Engineer: The target here is Killer protein from Bartonella, in a stretch that may be one domain of it, and the binder is a nanobody of 113 residues. The sequences come first.

Target: MAIVSFKHKGLKLFFETGSHKGIQSAHAKKLANILVILDTISSPEQVTIKSYRLHALTGDLKGYWSMRVSANWRVTFRFIGTDIELVDYQDYH
Starting binder: DVQLQASGGGSVQAGGSLRLSCVASQNLSLLIAMGWYRQVPGSQRERVALIFDGKISLAGSVEGRFTISRDNAKNSIYLQMNNLKPEDSAVYYCRAIDPTFYWGQGTQVTVSS

Co-folded model of the target and the binder:
Amino acid sequence: MAIVSFKHKGLKLFFETGSHKGIQSAHAKKLANILVILDTISSPEQVTIKSYRLHALTGDLKGYWSMRVSANWRVTFRFIGTDIELVDYQDYH
Amino acid sequence: DVQLQASGGGSVQAGGSLRLSCVASQNLSLLIAMGWYRQVPGSQRERVALIFDGKISLAGSVEGRFTISRDNAKNSIYLQMNNLKPEDSAVYYCRAIDPTFYWGQGTQVTVSS
């Protein structure tokens, strides 16, 4: 039950050091909450807060999950066993 | 910025106990999360125990042996480590989140067989 890899380098730096260099500072609180959730869960059912809008992705991103950061921004990731891999942070306009 | 001071490390025999303390420079009630990580040389830091959203998350390898607690009046969190094993030997780091991520200085725990 841990994040084992990041796709997004700025988000990795934030998680590892607290640096905002590569994330939007306005998202820092939401990103910190999301990252702690991802580092502590083993399955998608453990995300119970509705405002994160957790849902499975389809098509080319089948196997990935999405959580809402803001109206246009998402964190995406996939499970590998009980761990989380390929955590990304993207603008979805 | 949140400053964190960890203490309580040391050497013990297998089966022994230690209690780690971490004092924060801010009111703990303002933090999103706080807890303990550990690192063996050559490896990444791994989560040992975390308090988040009123819930405690423990690493599987320490479940039933370690307990995390907080004392808001002293701005402190504690890690009670019981039935210690040689595999628990590591540098232990206190971590706080608000809303960025902060580390304390490490404290060495050494468990001899």

How does the starting design sit on the target?

Analyst: One caution before that: every structure and every outcome discussed here comes from computation, not from an experiment. In the model, CDR3 does much of the work. The binder's F101 lies among the target's F14, F15, A32 and L35, while I97 touches V36 and P99 rests on A28 and K29. R95 hydrogen-bonds to the backbone of F15, and T100 to that of G18.

Around this, CDR1 places I32 against the target's N33, and CDR2 sets F52 over V36 and I37, with S57 near T40. The framework helps too. R47 forms a salt bridge with the target's D39, hydrogen-bonds to the backbone of M1 and D39, and lies along T40. Y37 hydrogen-bonds to D39, and W103 to the backbone of E16.

Engineer: That design is the first reference. Take R95Y/T100N, two CDR3 substitutions. Would they be a step backward for this binder?

Analyst: Yes, predicted binding worsens by a large margin. In the reference, R95 and T100 each hydrogen-bond to the target's backbone, at F15 and G18. With Y95 and N100 the model finds no arrangement it trusts, so no new contacts can be read. Both side chains are changed in size and shape, which may upset a close fit, but the pair can't be pulled apart. The reference stays as it is.

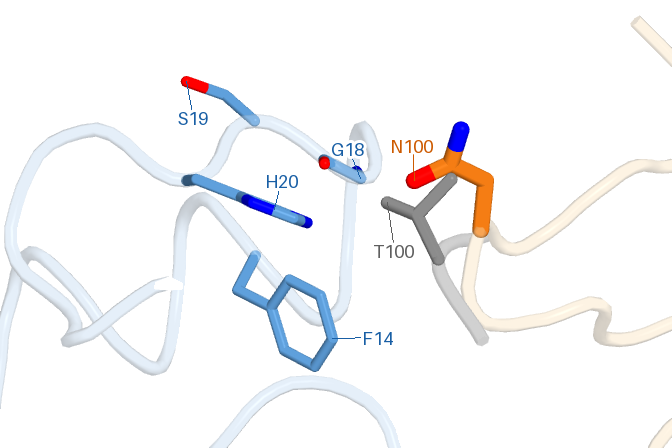
Close-up of T100N, with the old side chain in gray, the new one in orange, and the target's F14, G18, S19 and H20 in blue. In every panel, a dashed line is a polar contact in that particular model; the text follows the consensus of the predictions, so the two can differ.

Engineer: Next is P99S, also in CDR3. Suppose it were present. Would this binder become a poorer binder of the target?

Analyst: No, a much better one, by prediction. P99 sits on the target's A28 and K29; S99 keeps only K29. Elsewhere, the binder's F101 now reaches V36 as well. Serine is smaller and lacks proline's rigid ring, so the loop may settle more easily and let F101 in deeper. That is an inference. P99S is carried forward into the reference.

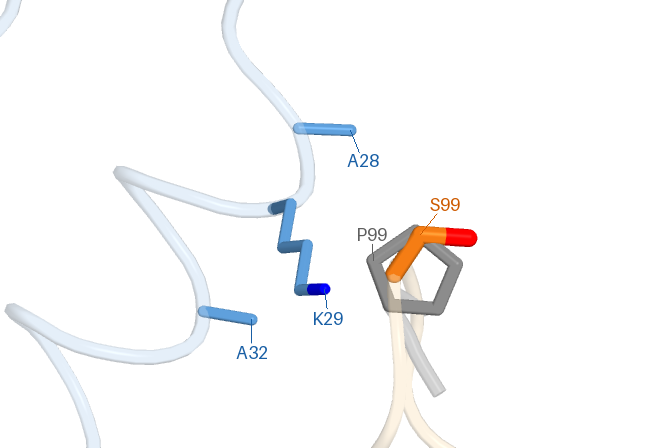
Close-up of P99S, showing the target's A28, K29 and A32.

Engineer: Staying in CDR3, I97 touches the target's V36. Does the binder bind the target better with I97K?

Analyst: No, far worse, according to the model. The contact between I97 and V36 joins two greasy side chains. Lysine brings a positive charge to that spot, and the complex no longer resolves into a trustworthy arrangement. The likely reason is that a charge is poorly matched to V36. I97 stays.

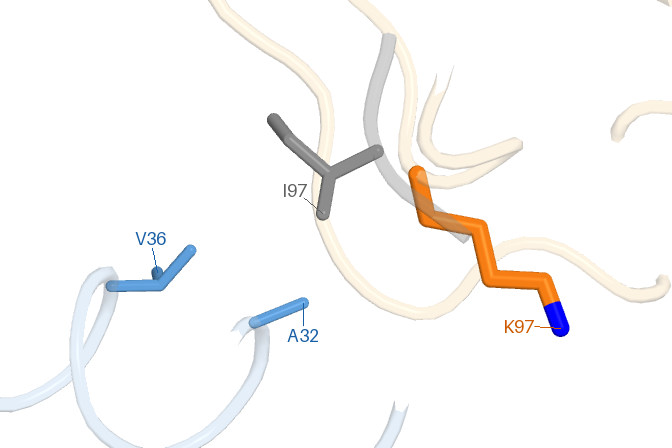
Close-up of I97K, with the variant laid onto the earlier design's pose and the target's A32 and V36 shown.

Engineer: Back to position 100, this time with T100S. Would that be a step backward?

Analyst: No, a step forward in the predictions, of plain size. Like T100, S100 hydrogen-bonds to the backbone of the target's G18, though threonine's additional contact with G18 goes. The neighbouring S99 gains a hydrogen bond from its own backbone to H20. Serine keeps the hydroxyl and drops a methyl group, which may let the loop sit closer. T100S joins the reference.

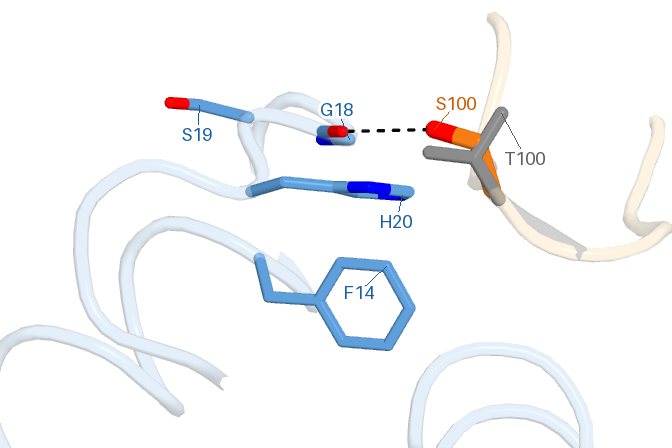
Close-up of T100S, showing the target's F14, G18, S19 and H20.

Engineer: Now CDR1, with L31F. Suppose that substitution were present. Would the binder become a poorer one?

Analyst: No, about as good as before, as modelled. Neither L31 nor F31 has a steady contact with the target. The binder's I32, next door, picks up a contact with A32, but that brings no predicted benefit. A residue that doesn't meet the target has little direct say in binding, which fits this result. The reference keeps L31.

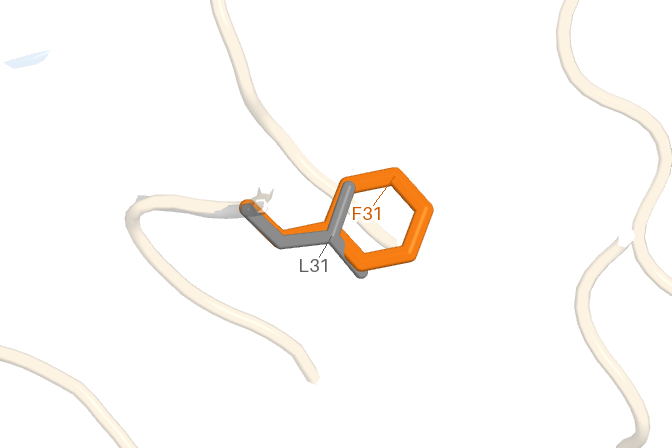
Close-up of L31F, where no target residue is close enough to be drawn.

Engineer: The next variant joins two loops: F52K in CDR2 and S99V in CDR3. Does the binder bind the target better with F52K/S99V?

Analyst: No, worse, the predictions say. F52 covers the target's V36 and I37. K52 gains a hydrogen bond to N33 and still touches V36, but gives up I37. V99 keeps what S99 has, namely the backbone hydrogen bond to H20 and the contact with K29. The visible loss is therefore at position 52, where a charged chain replaces an aromatic ring over greasy residues. Even so, V99 can't be cleared, since the two came together. Neither is kept.

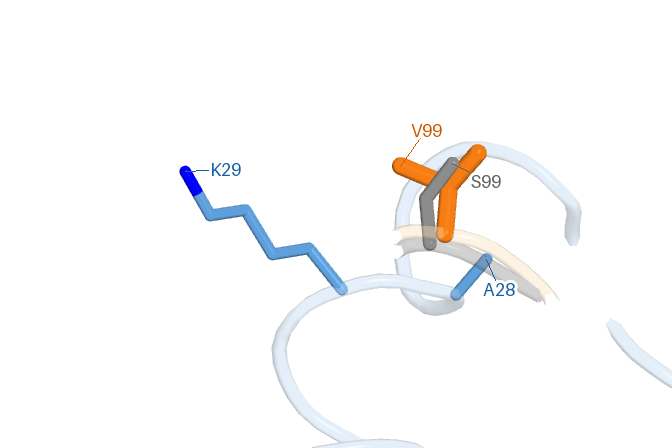
Close-up of S99V, showing the target's A28 and K29.

Engineer: Another pair spans CDR1 and CDR3: I32D/S100D. Would it be a step backward?

Analyst: Yes, expected binding drops sharply, even though new polar contacts appear. D32 forms a salt bridge with the target's K29 and hydrogen-bonds to N33, which I32 only touches. D100 gives up the hydrogen bond to the backbone of G18 and takes one to H20 instead. S57 regains a contact with T40, but S99 loses its backbone hydrogen bond to H20. Perhaps the new charges don't repay the disturbed CDR3 contacts; the pair leaves the blame unassigned. The reference is unchanged.

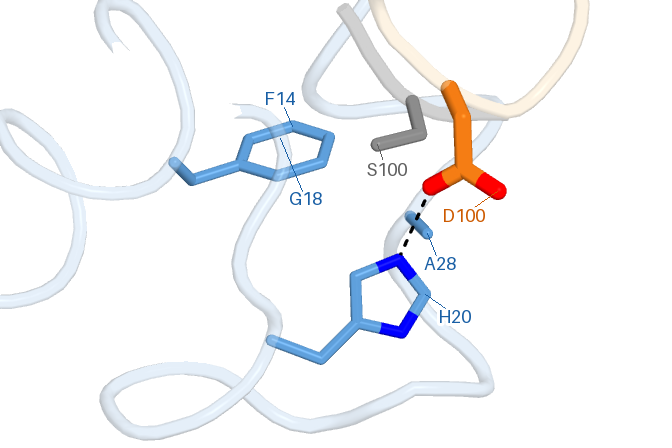
Close-up of S100D, showing the target's F14, G18, H20 and A28.

Engineer: S100A changes that CDR3 position alone. Suppose it were present. Would the binder become a poorer one?

Analyst: Yes, a much poorer one, by computation. A100 still touches the target's G18, but without a hydroxyl it can't make the side-chain hydrogen bond to G18's backbone. The binder's F101 also loses V36. Alanine is about as small as serine, so the missing hydroxyl is the likeliest cause. S100 remains.

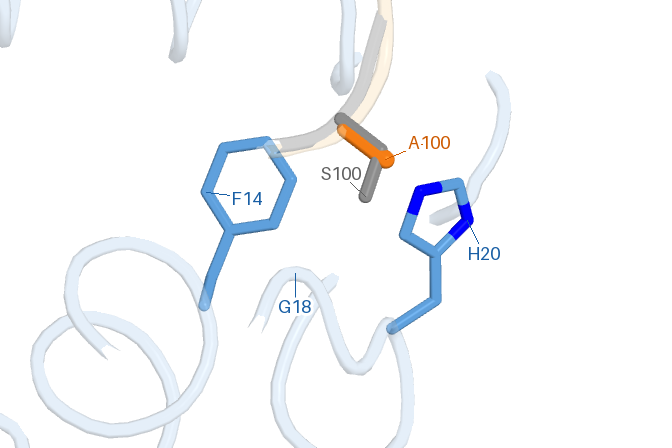
Close-up of S100A, showing the target's F14, G18 and H20.

Engineer: Consider R95A/F101I, both in CDR3. Does the binder bind the target better with them?

Analyst: No, far worse, in the model's view. R95 hydrogen-bonds to the backbone of the target's F15, and F101 fills a patch made by F14, F15, A32, L35 and V36. With A95 and I101, no dependable placement on the target emerges. Alanine can't replace arginine's hydrogen bond, and isoleucine lacks the aromatic ring. Either loss could matter, and this variant doesn't say which does. Both residues stay.

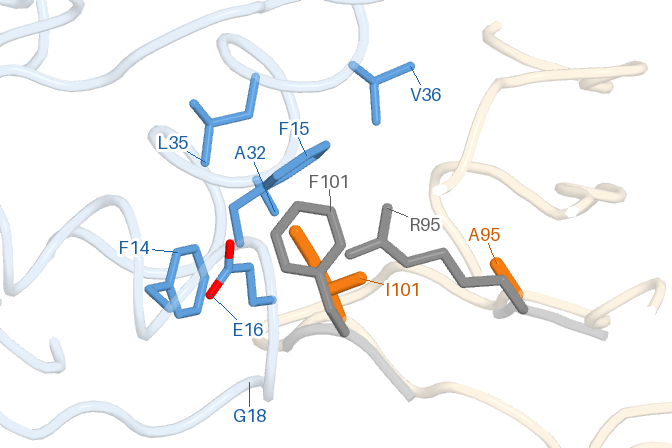
Close-up of R95A and F101I, showing the target's F14, F15, E16, G18, A32, L35 and V36.

Engineer: Then F52H in CDR2 with I97T in CDR3. Would F52H/I97T be a step backward?

Analyst: No, a step forward, and a plain one, as predicted. H52 still covers the target's V36 and I37, as F52 does, and adds a hydrogen bond to N33. T97 keeps the contact with V36, and the binder's A33 now touches V36 too. Histidine may suit this spot because it is both aromatic and polar. The two substitutions share the credit, and both enter the reference.

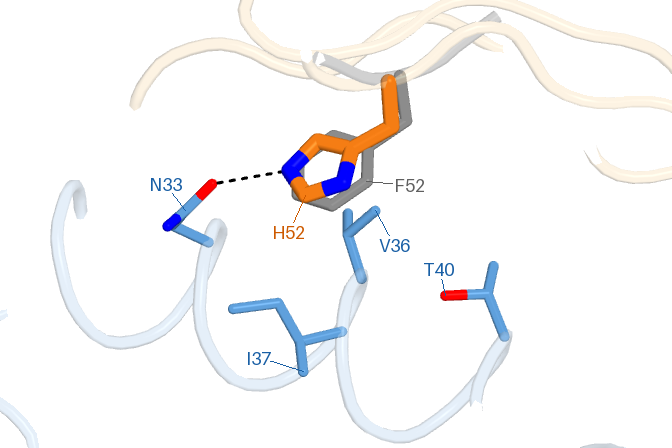
Close-up of F52H, showing the target's N33, V36, I37 and T40.

Engineer: A33L/S100I puts larger greasy side chains in CDR1 and CDR3. Suppose both were present. Would the binder become a poorer one?

Analyst: Yes, much poorer in the predictions. A33 touches the target's V36, and S100 hydrogen-bonds to the backbone of G18. With L33 and I100, the model can't place the binder with any confidence. Isoleucine has no hydroxyl to keep the G18 bond, and both newcomers are bulkier, so either could be at fault. A33 and S100 stay.

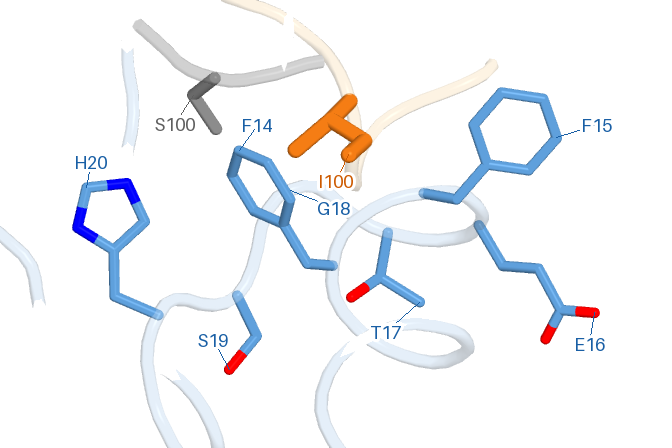
Close-up of S100I, with the variant laid onto the earlier design's pose and the target's F14, F15, E16, T17, G18, S19 and H20 shown.

Engineer: Two CDR2 positions change in H52W/S57H. Does the binder bind the target better this way?

Analyst: No, worse, by prediction. W52 still covers the target's V36 and I37, but the hydrogen bond from H52 to N33 disappears. Position 57 hardly meets T40 with either serine or histidine. The lost bond is the likelier reason, though S57H can't be ruled out. The reference keeps H52 and S57.

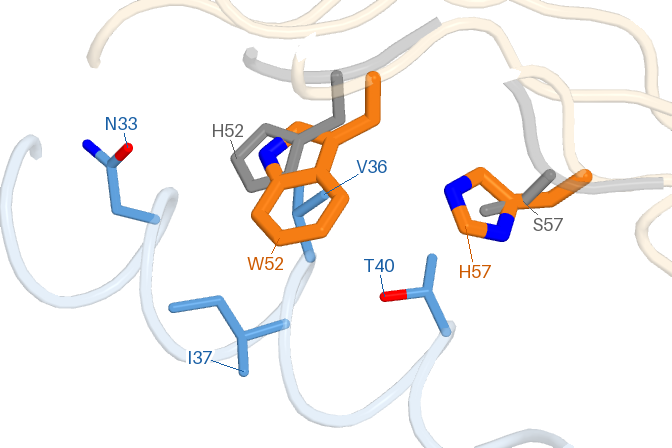
Close-up of H52W and S57H, showing the target's N33, V36, I37 and T40.

Engineer: L31F returns, now with M34L, also in CDR1. Would L31F/M34L be a step backward?

Analyst: No, a step forward, again of plain size in the model. The contacts don't explain it. Neither position steadily meets the target before or after, and the binder's R95 even loses its hydrogen bond to the backbone of F15. L31F alone made no real difference on an earlier reference, so M34L or the combination may matter, but M34L isn't tested by itself. Both are carried forward.

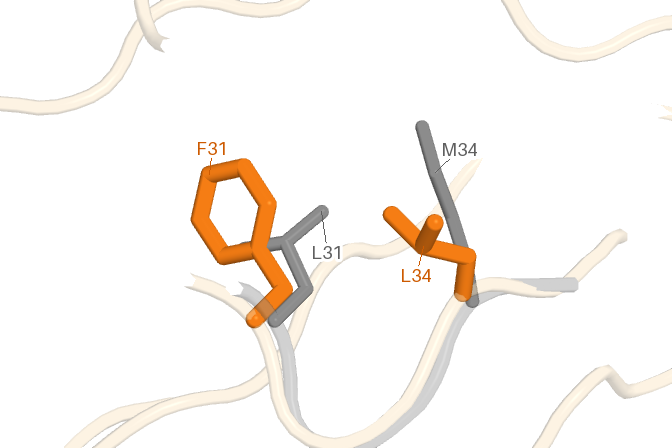
Close-up of L31F and M34L, where no target residue is close enough to be drawn.

Engineer: In CDR3, D98 lies at the fringe of the contact. Suppose D98N were present. Would the binder become a poorer one?

Analyst: No, about as good as before, as computed. D98 comes only marginally near the target's K29 and A32, and N98 does the same. Removing the negative charge changes little, so that charge probably isn't doing much here. D98 stays in the reference.

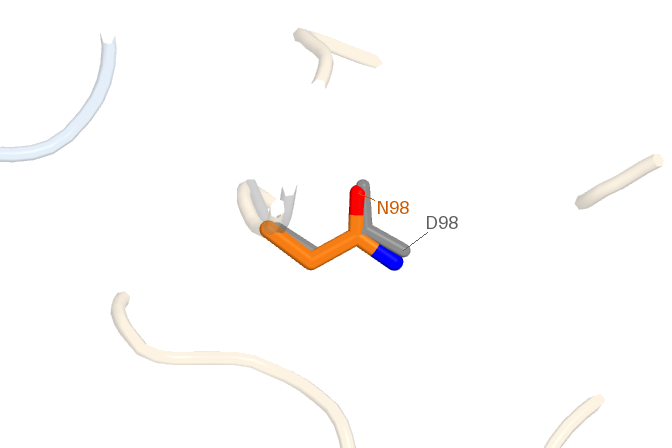
Close-up of D98N, where no target residue is close enough to be drawn.

Engineer: D98M swaps the same residue for a greasy one. Does the binder bind the target better with it?

Analyst: No, about the same, the model suggests. M98 stays at the same slight distance from the target's K29 and A32. S99 loses its contact with A28, without a noticeable predicted cost. With so little contact at position 98, its chemistry seems to count for little. D98 is kept.

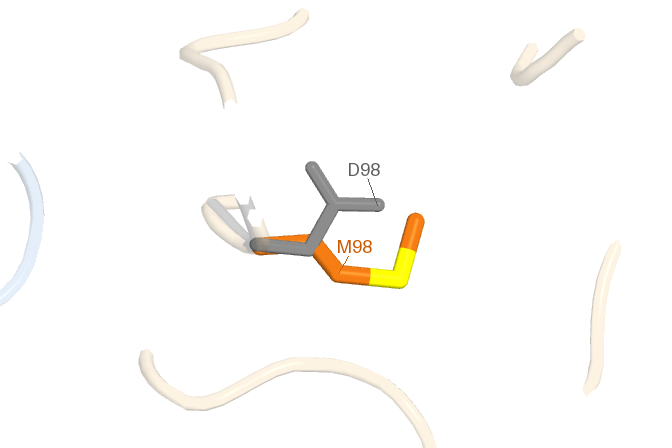
Close-up of D98M, where no target residue is close enough to be drawn.

Engineer: Next door, S99G strips the side chain away. Would that be a step backward?

Analyst: Yes, predicted binding falls a long way. S99 rests on the target's A28 and K29, and its backbone hydrogen-bonds to H20. G99 loses that bond and has only glancing contact with its surroundings. Glycine has no side chain and is very flexible, so the loop may no longer be held in place. S99 stays.

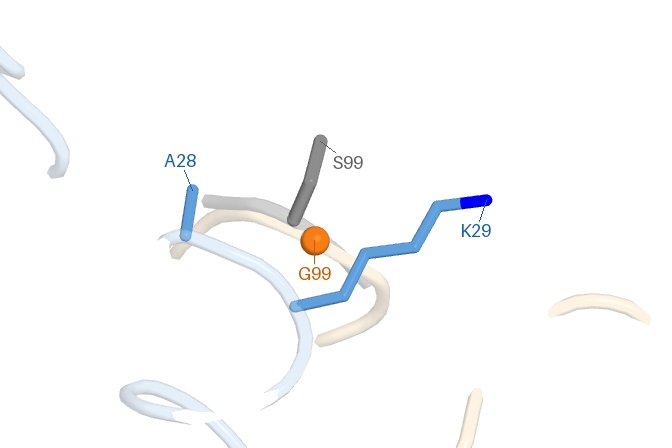
Close-up of S99G, showing the target's A28 and K29.

Engineer: S100L/F101L puts leucine at two neighbouring CDR3 positions. Suppose both were present. Would the binder become a poorer one?

Analyst: Yes, a far poorer one, by the model's account. S100 supplies the hydrogen bond to the backbone of the target's G18, and F101 covers F14, F15, A32, L35 and V36. With two leucines, the predicted complex loses any reliable arrangement. The hydroxyl and the aromatic ring go together, so their shares can't be separated here. The reference holds.

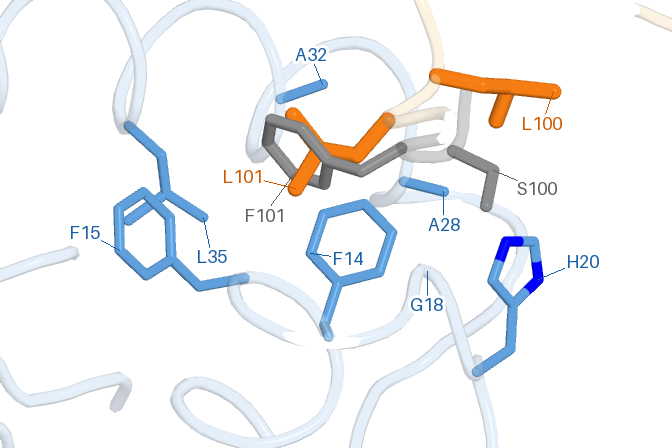
Close-up of S100L and F101L, showing the target's F14, F15, G18, H20, A28, A32 and L35.

Engineer: And F101L by itself? Does the binder bind the target better with it?

Analyst: No, far worse, again as a prediction. S100 is untouched this time, so the loss belongs to position 101. Leucine is greasy too, yet no credible pose remains. It is smaller than phenylalanine and has no ring, so it probably fills the patch from F14 to V36 less well. F101 stays.

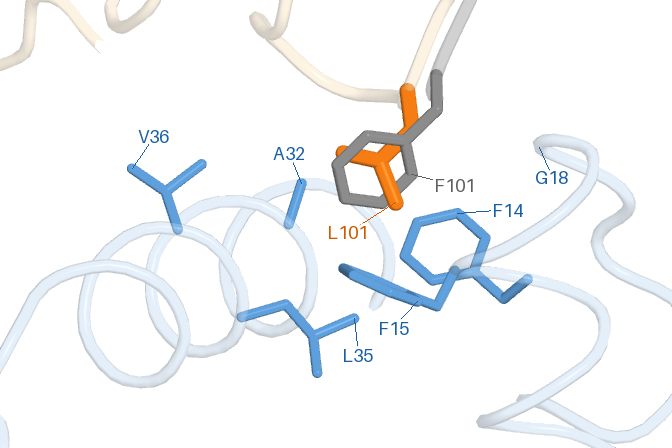
Close-up of F101L, showing the target's F14, F15, G18, A32, L35 and V36.

Engineer: Which design stands at the end?

Analyst: The best is the reference carrying L31F, M34L, F52H, I97T, P99S and T100S. It is predicted to bind far better than the starting design.

Final binder: DVQLQASGGGSVQAGGSLRLSCVASQNLSLFIALGWYRQVPGSQRERVALIHDGKISLAGSVEGRFTISRDNAKNSIYLQMNNLKPEDSAVYYCRATDSSFYWGQGTQVTVSS

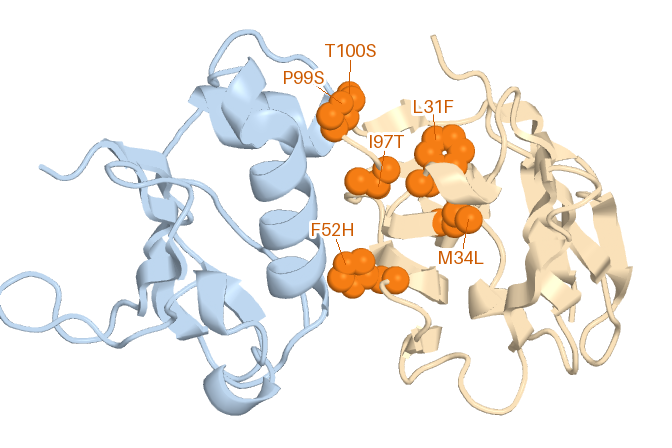
The whole final complex, with the target in pale blue, the binder in pale orange, and the side chains that differ from the start as orange spheres.

Engineer: So what does this target want from a binder?

Analyst: The predictions favor a CDR3 built around F101, an aromatic side chain set among the target's F14, F15, A32, L35 and V36. Leucine alone fails there. Beside it, position 100 needs a small side chain with a hydroxyl to reach the backbone of G18. Serine does better than threonine, and alanine does badly. Position 99 favors serine over both proline and glycine, while valine is seen only in a losing pair.

Over V36, position 97 should avoid lysine's charge; threonine is tolerated, at least alongside H52. At position 52, histidine looks best, combining an aromatic ring with a hydrogen bond to N33, though every substitution there came with another.

R95 calls for caution. Both variants that replace it fail, but each also changes another CDR3 contact, and the final model lacks its hydrogen bond to F15. R47, with its salt bridge to D39, and W103, bonded to the backbone of E16, persist throughout but are never tested, so keeping them is simply the prudent choice. Position 98 is open to change, and the gain from L31F/M34L remains unexplained.